Biochemist: Our target is a DUF6504 domain-containing protein from unclassified Chloroflexota, possibly just one domain of it. The binder is a nanobody, numbered straight along its chain.
Target: MKLFKSHKSVPSREPIRLLALHHGYFPRRFAWRGQNYAIDTVERAWTEVRSGGTVEGYRFRVRCAEGTFELLQEAASKRWYLIRGRAL
Starting nanobody, our first template: QVQLVESGGGLVQPGGSLRLSCAASGSRFRPFLMGWYRQAPGKQRELVAHIIFFGNSSYADSVKGRFTISRDNAKNTVYLQMNSLKPEDTAVYYCNELGFDLDSPTFEPSKDSSSWGQGTQVTVSS

Predicted structure:
Amino acid sequence: MKLFKSHKSVPSREPIRLLALHHGYFPRRFAWRGQNYAIDTVERAWTEVRSGGTVEGYRFRVRCAEGTFELLQEAASKRWYLIRGRAL
Amino acid sequence: QVQLVESGGGLVQPGGSLRLSCAASGSRFRPFLMGWYRQAPGKQRELVAHIIFFGNSSYADSVKGRFTISRDNAKNTVYLQMNSLKPEDTAVYYCNELGFDLDSPTFEPSKDSSSWGQGTQVTVSS
């Protein structure tokens, strides 16, 4: 952790393992802190772009039996994260 | 947070064409799943076409081969090109962000994105 990007803020993303995809892009199952999560619904999905149009990442608000989570896949690295501490 | 504005409707004769636009506000935010719906008087709103960010698209059987959904990511805009229009296509057309139900693979309006806009009227009549 972090980091010294930490200026008294809570970390905004935590690495996760994506276990399954639907059609190669919708997250279906993921692992976080030793627990597996099955996704029932992708409630909202969007891309984030820089001002020049370059895609930075893909964000998914997902519903599981355990609750609603926000997932991010970085476009360049393809790594997946859970976003924490965001009001929606 | 994202606002969607439909435009491009109008009065056209059977066999004619129209191009609808769905402009999203916010230059850095691109809805991943977008769809066009229509609602004729006295009928339920129905999904006519949808498109994902990567360009894959799908159509209701009633419009397949006549309508084309597309997107311009630089303009944050989704289009519906409607050709060979028929009186049965008369409706108010709406765009919306879609979610995806993984248990019964179906596209549905996103529950937390936005309410329906005012839509754009398409009237096909001689």
What does the site look like?

Structural biologist: Its core is the target strand D40 to V49, with Y25, F26 and Y58 adding aromatic surface. Charges are mixed: D40, E43, E48 and E56 are acidic, while R44, R61 and R63 are basic. In the starting model, the binder's CDR1 pairs backbone to backbone with A45, T47 and V49, and CDR3 does the same with D40 and V42. Remember that these structures, and every verdict on binding, are computed; nobody has measured any of it.

Biochemist: Start in CDR3. Is E to I at position 97 with S to D at position 110 something I'd regret ordering, binding-wise?

Structural biologist: Probably; predicted binding gets worse. In the template, E97 forms a salt bridge with target R44, and the S110 side chain hydrogen-bonds to the backbone of E43. In the mutant, neither new residue has a reliable placement. Isoleucine can't replace E97's charge, which may contribute, but the two mutations aren't separated. The template stays.

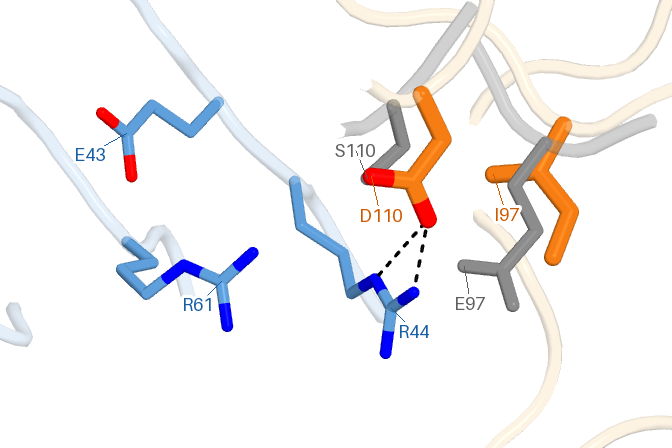
E97I and S110D near target residues E43, R44 and R61, with the old side chains gray, the new ones orange and the target blue. Each close-up shows one of several predicted models, with close polar atoms joined by dashes; only those that persist from model to model count as bonds in the text.

Biochemist: Quick sanity check on R to T at position 30, in CDR1: gain, loss, or wash?

Structural biologist: Loss, by prediction. The backbone bonds from position 30 to target T47 survive, but R30's side-chain contact with V49 disappears. So does the neighboring backbone bond between binder R28 and V49. Threonine is shorter, so it probably covers less of the strand. We keep R30.

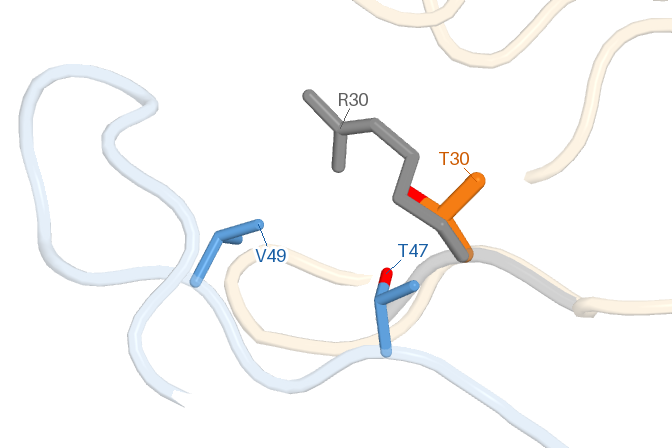
R30T beside target residues T47 and V49.

Biochemist: Now tell me what L to V at position 33 plus L to V at position 102 does to affinity for the target.

Structural biologist: Lowers it, according to the prediction. V33, in CDR1, still touches target F26. In CDR3, L102 lies against H22, I39 and D40; V102 keeps the last two and the backbone pairing with D40, but loses H22. A shorter side chain with less reach is a plausible reason, though the mutations came as a pair. Both leucines remain.

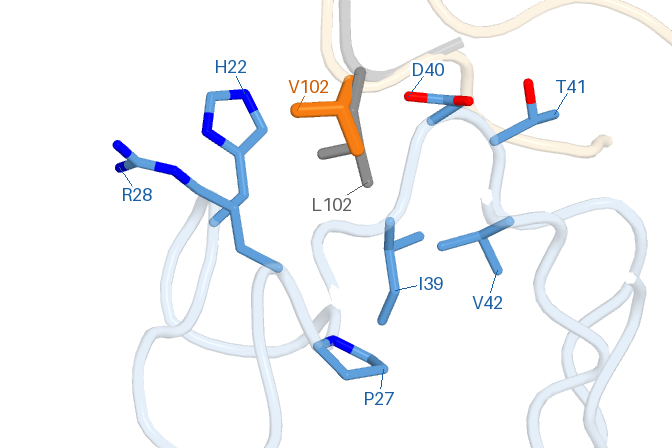
L102V near target residues H22, P27, R28, I39, D40, T41 and V42.

Biochemist: True or false: R to Y at position 28 would boost the binder's affinity for the target.

Structural biologist: False; predicted affinity goes down. R28 sits in CDR1, where its backbone pairs with target V49. Y28 loses that bond and makes only slight contact with T47. Tyrosine also gives up a positive charge near acidic E48 and E56, which may hurt. The template keeps its arginine.

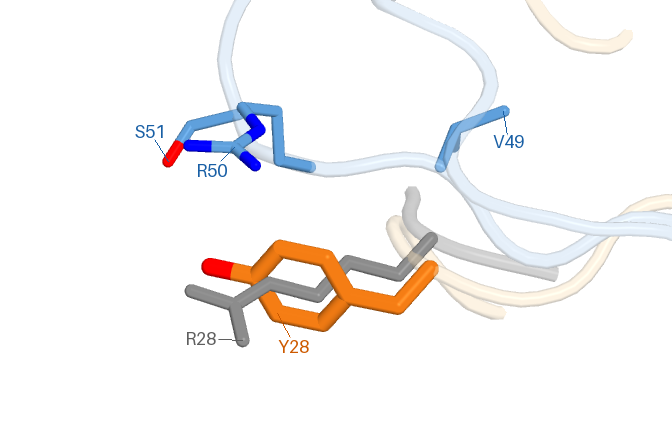
R28Y near target residues V49, R50 and S51.

Biochemist: Is P to R at position 31 with I to F at position 52 something I'd regret ordering, binding-wise?

Structural biologist: Very probably; predicted binding gets much worse. P31, in CDR1, lightly touches target A45 and W46, while I52, in CDR2, rests on Y25. The model can't place either replacement with confidence. Both are bulkier, so crowding is possible, but this mutant can't say which one does the damage. Neither is kept.

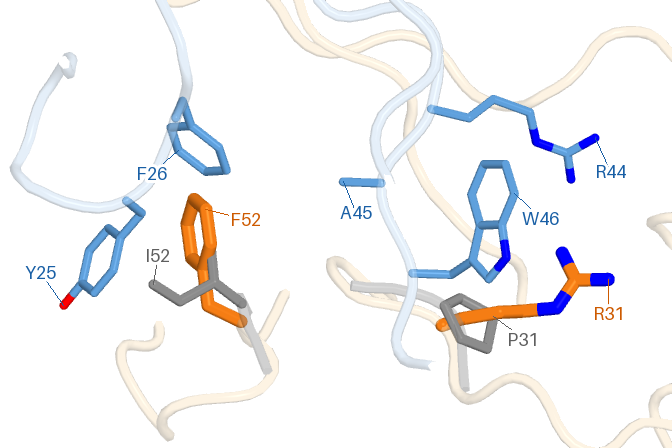
P31R and I52F near target residues Y25, F26, R44, A45 and W46.

Biochemist: Then take P31 alone. Quick sanity check on P to A at position 31: gain, loss, or wash?

Structural biologist: A predicted loss. The template's light contact with A45 and W46 gives way to an alanine with no dependable position. Proline restricts the backbone and alanine doesn't, so a looser CDR1 may be part of it. P31 stays.

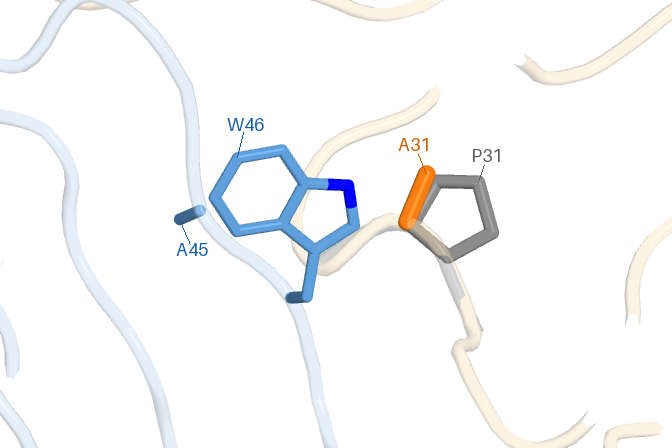
P31A beside target residues A45 and W46.

Biochemist: Tell me what E to R at position 108 and S to D at position 114 do to affinity for the target.

Structural biologist: Together they raise it, in the prediction. Yet none of these CDR3 residues, old or new, shows a steady target contact. Elsewhere, binder R28 gains a salt bridge with target E56, and L102 loses a backbone bond to target R28. The contacts don't really explain the gain. Both mutations enter the template.

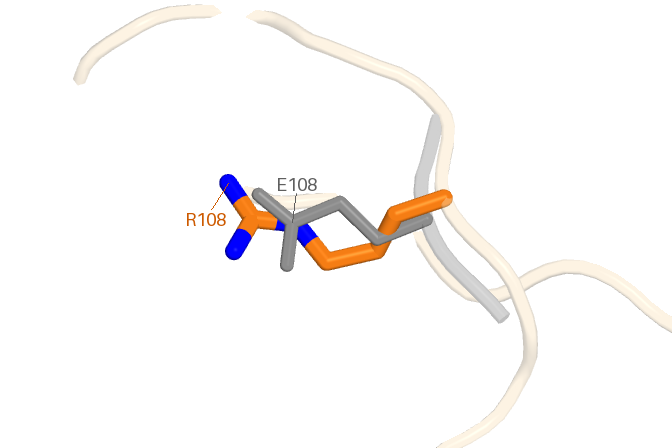
E108R, with no target residue close enough to be drawn.

Biochemist: True or false: R to G at position 30, K to R at position 111 and D to P at position 112 would boost the binder's affinity for the target.

Structural biologist: False; predicted affinity goes down. G30 keeps one backbone bond with target T47 but loses the contact with V49. K111 gives up its salt bridge with E43, and R111 makes a backbone bond to R44 instead. D112 had salt bridges with R44 and R61; uncharged P112 can't make them, a likely cost. The three effects can't be separated, and none is carried on.

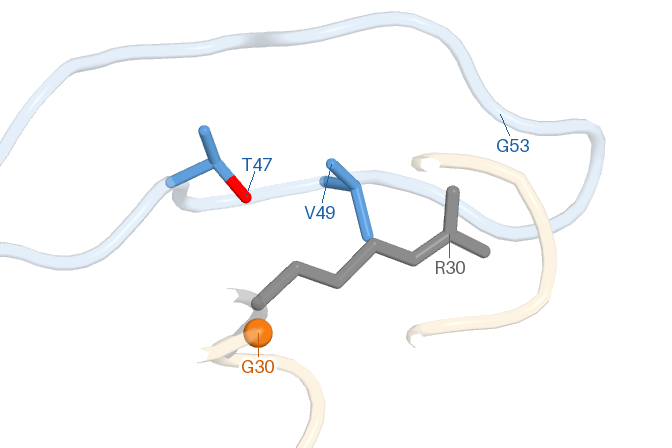
R30G near target residues T47, V49 and G53.

Biochemist: Is R to A at position 28 with F to T at position 100 something I'd regret ordering, binding-wise?

Structural biologist: Yes, I'd expect so; predicted binding gets far worse. R28 bonds to V49 through backbone and side chain and forms a salt bridge with E56. F100, in CDR3, lies on H22 and F26 and pairs with V42. Neither A28 nor T100 settles into a trustworthy position. Losing a charge and an aromatic ring together is a reasonable explanation, with the shares unknown. The template is unchanged.

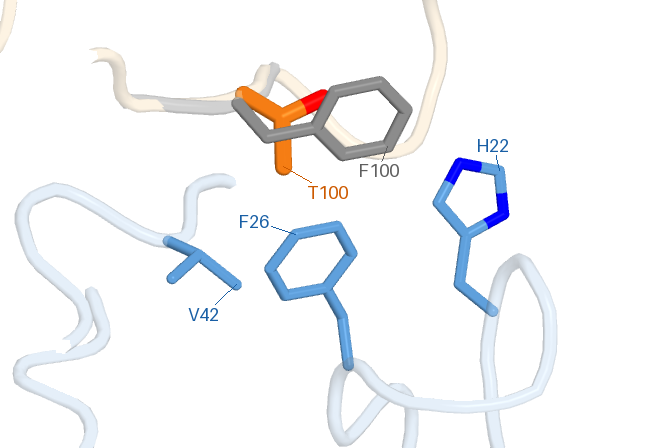
F100T near target residues H22, F26 and V42.

Biochemist: Quick sanity check on D to P at position 101: gain, loss, or wash?

Structural biologist: Loss, and a large one in the prediction. D101 only grazes target D40 and T41, yet P101 leaves the loop without a confident placement. Proline's stiff backbone may not suit this stretch of CDR3, which has to pair with the target strand on either side. D101 stays.

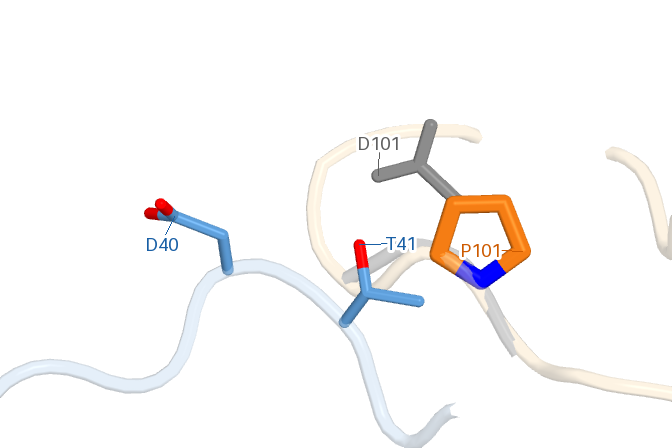
D101P beside target residues D40 and T41.

Biochemist: Tell me what F to Y at position 100 plus L to Q at position 102 does to affinity for the target.

Structural biologist: Lowers it, as predicted. Y100 keeps everything F100 had and adds a hydrogen bond to target H22. Q102 keeps its backbone pairing with D40 and gains a side-chain bond to the backbone of P27, but loses L102's contacts with H22 and I39. Swapping a greasy side chain for a polar one there may be the problem, though the pair isn't split. Neither is adopted.

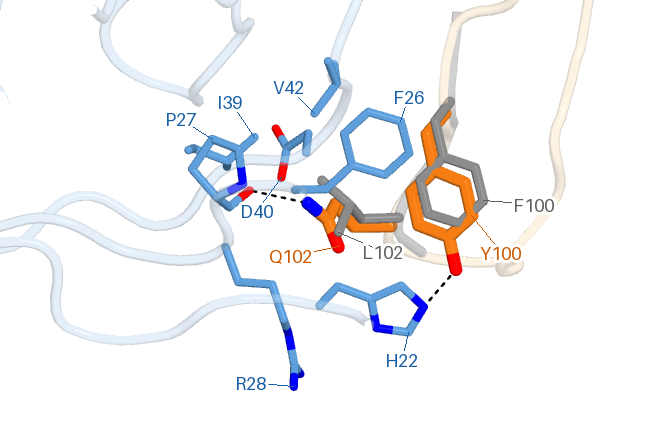
F100Y and L102Q near target residues H22, F26, P27, R28, I39, D40 and V42.

Biochemist: True or false: I to N at position 52 with R to K at position 108 would boost the binder's affinity for the target.

Structural biologist: False; predicted affinity stays about level. N52 has only a faint contact with Y25, where I52 had a fuller one. Position 108 has no steady contact before or after, and it stays positively charged. Some CDR1 and CDR2 contacts vanish too, so the contacts alone don't explain why the result holds steady. The template keeps I52 and R108.

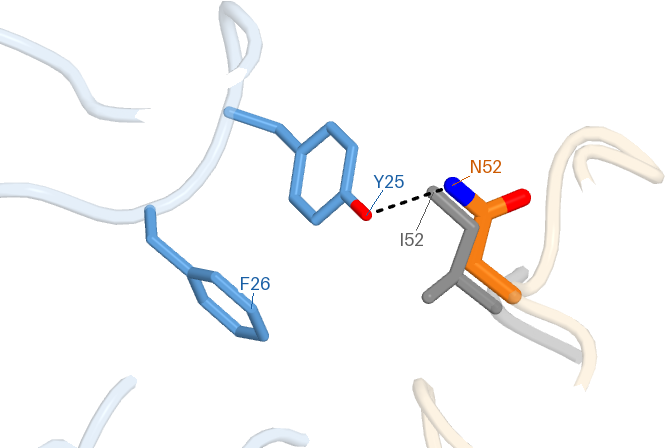
I52N near target residues Y25 and F26.

Biochemist: Is G to A at position 99 something I'd regret ordering, binding-wise?

Structural biologist: No, it improves predicted binding. G99, in CDR3, just brushes target V42 and E43; A99 sits more firmly against E43. One extra methyl group could supply that contact. Against it, F32 loses Y25 and F26 while picking up F60, so the picture is mixed. A99 joins the template.

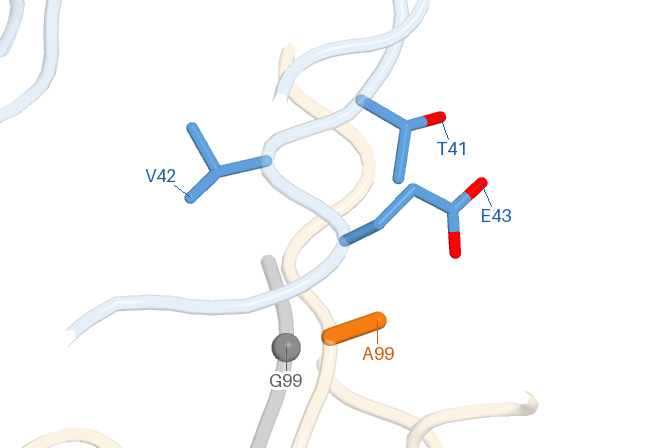
G99A near target residues T41, V42 and E43.

Biochemist: Quick sanity check on R to I at position 28 with D to S at position 101: gain, loss, or wash?

Structural biologist: Loss, a heavy one by prediction. I28 loses the backbone pairing with V49 and only skims T47, E48 and V49. S101 loses D101's hydrogen bond to target T41. Isoleucine has no charge to offer the nearby acids, which may matter, but the mutations arrive together. Both are dropped.

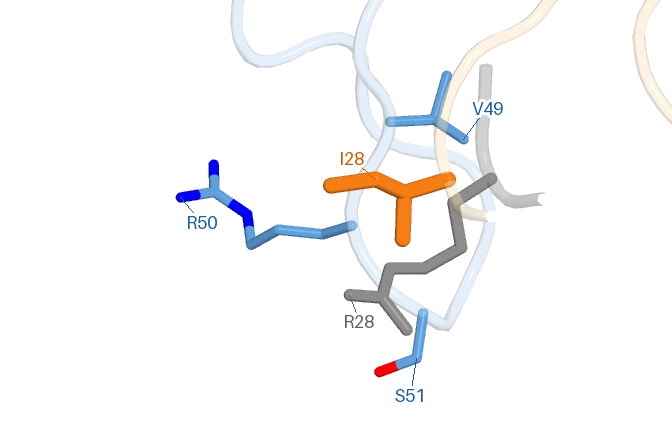
R28I near target residues V49, R50 and S51.

Biochemist: Tell me what R to K at position 108, S to K at position 110 and D to N at position 112 do to affinity for the target.

Structural biologist: They lower it sharply, in the prediction. In this template, R108 makes a salt bridge with target E43, and K108 doesn't. K110 loses S110's bond to the E43 backbone and lies against R44. N112 loses D112's salt bridge with R61. Placing a positive lysine against a positive arginine looks unfavorable, but no single mutation can be blamed. The template holds.

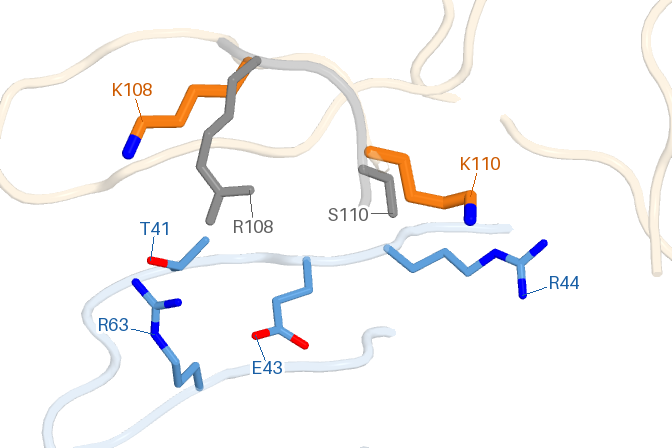
R108K and S110K near target residues T41, E43, R44 and R63.

Biochemist: True or false: D to R at position 103 with K to R at position 111 would boost the binder's affinity for the target.

Structural biologist: True, predicted affinity goes up. D103 has a salt bridge with target R28 but also sits near D40, acid beside acid. R103 rests against D40 instead, and that better charge match may help. K111 was close to target R63; R111 has no steady contact. Their shares are unknown, but both go into the template.

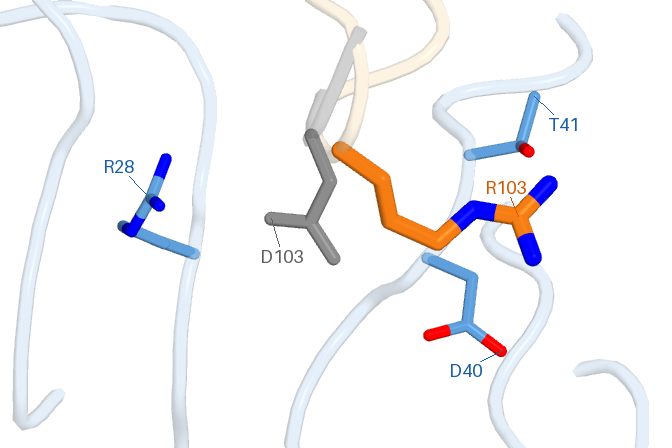
D103R near target residues R28, D40 and T41.

Biochemist: Is F to I at position 32, L to M at position 33 and F to Y at position 100 something I'd regret ordering, binding-wise?

Structural biologist: Not on this evidence; predicted binding improves. I32 keeps its backbone pairing with A45 and its contacts with A45 and W46, but gives up Y25, F26 and Y58. M33 touches F26 and R44 more fully than L33 did. Y100 keeps F100's contacts and adds a hydrogen bond to H22, a plausible help, though the three aren't separated. All three are carried forward.

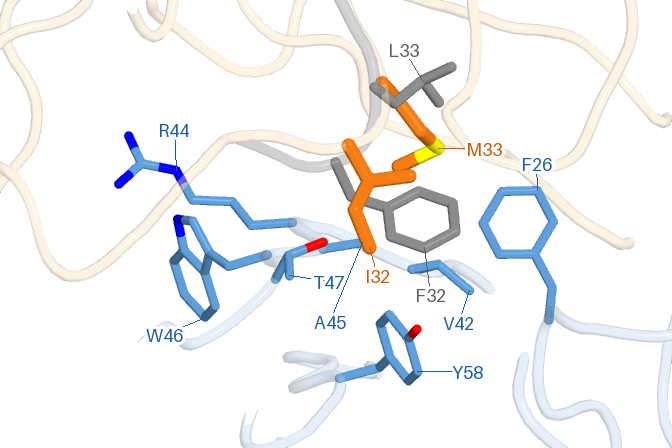
F32I and L33M near target residues F26, V42, R44, A45, W46, T47 and Y58.

Biochemist: So where does that leave us?

Structural biologist: This last template is the best overall, predicted to bind far better than the starting design. It carries F32I, L33M, G99A, F100Y, D103R, E108R, K111R and S114D.
Final nanobody: QVQLVESGGGLVQPGGSLRLSCAASGSRFRPIMMGWYRQAPGKQRELVAHIIFFGNSSYADSVKGRFTISRDNAKNTVYLQMNSLKPEDTAVYYCNELAYDLRSPTFRPSRDSDSWGQGTQVTVSS

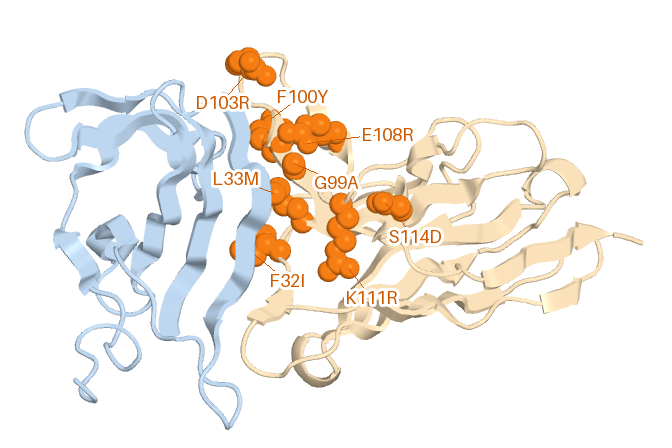
The whole final complex, with the target pale blue, the binder pale orange and the side chains that differ from the start shown as orange spheres.

Biochemist: What does this target want from a binder?

Structural biologist: The predictions favor a CDR1 that pairs along the A45 to V49 strand. Keep arginine at 28, where tyrosine alone does worse and alanine and isoleucine fail in company. Keep arginine at 30 and proline at 31 too. Isoleucine at 32 and methionine at 33 are acceptable, at least together.

In CDR3, position 100 wants an aromatic ring over H22 and F26, and tyrosine can add a bond to H22. Position 102 seems to want leucine, since valine and glutamine both appear in weaker mutants. Alanine suits 99, and proline is best avoided at 101. Near D40 and E43, arginine at 103 and 108 looks sensible, and serine at 110 holds the E43 backbone; lysine there faces R44.

Position 52 is less clear: asparagine came out level beside another mutation, while phenylalanine appeared in a much weaker pair. The gains at 108 and 114 also lack a full explanation, so I'd hold those lessons loosely.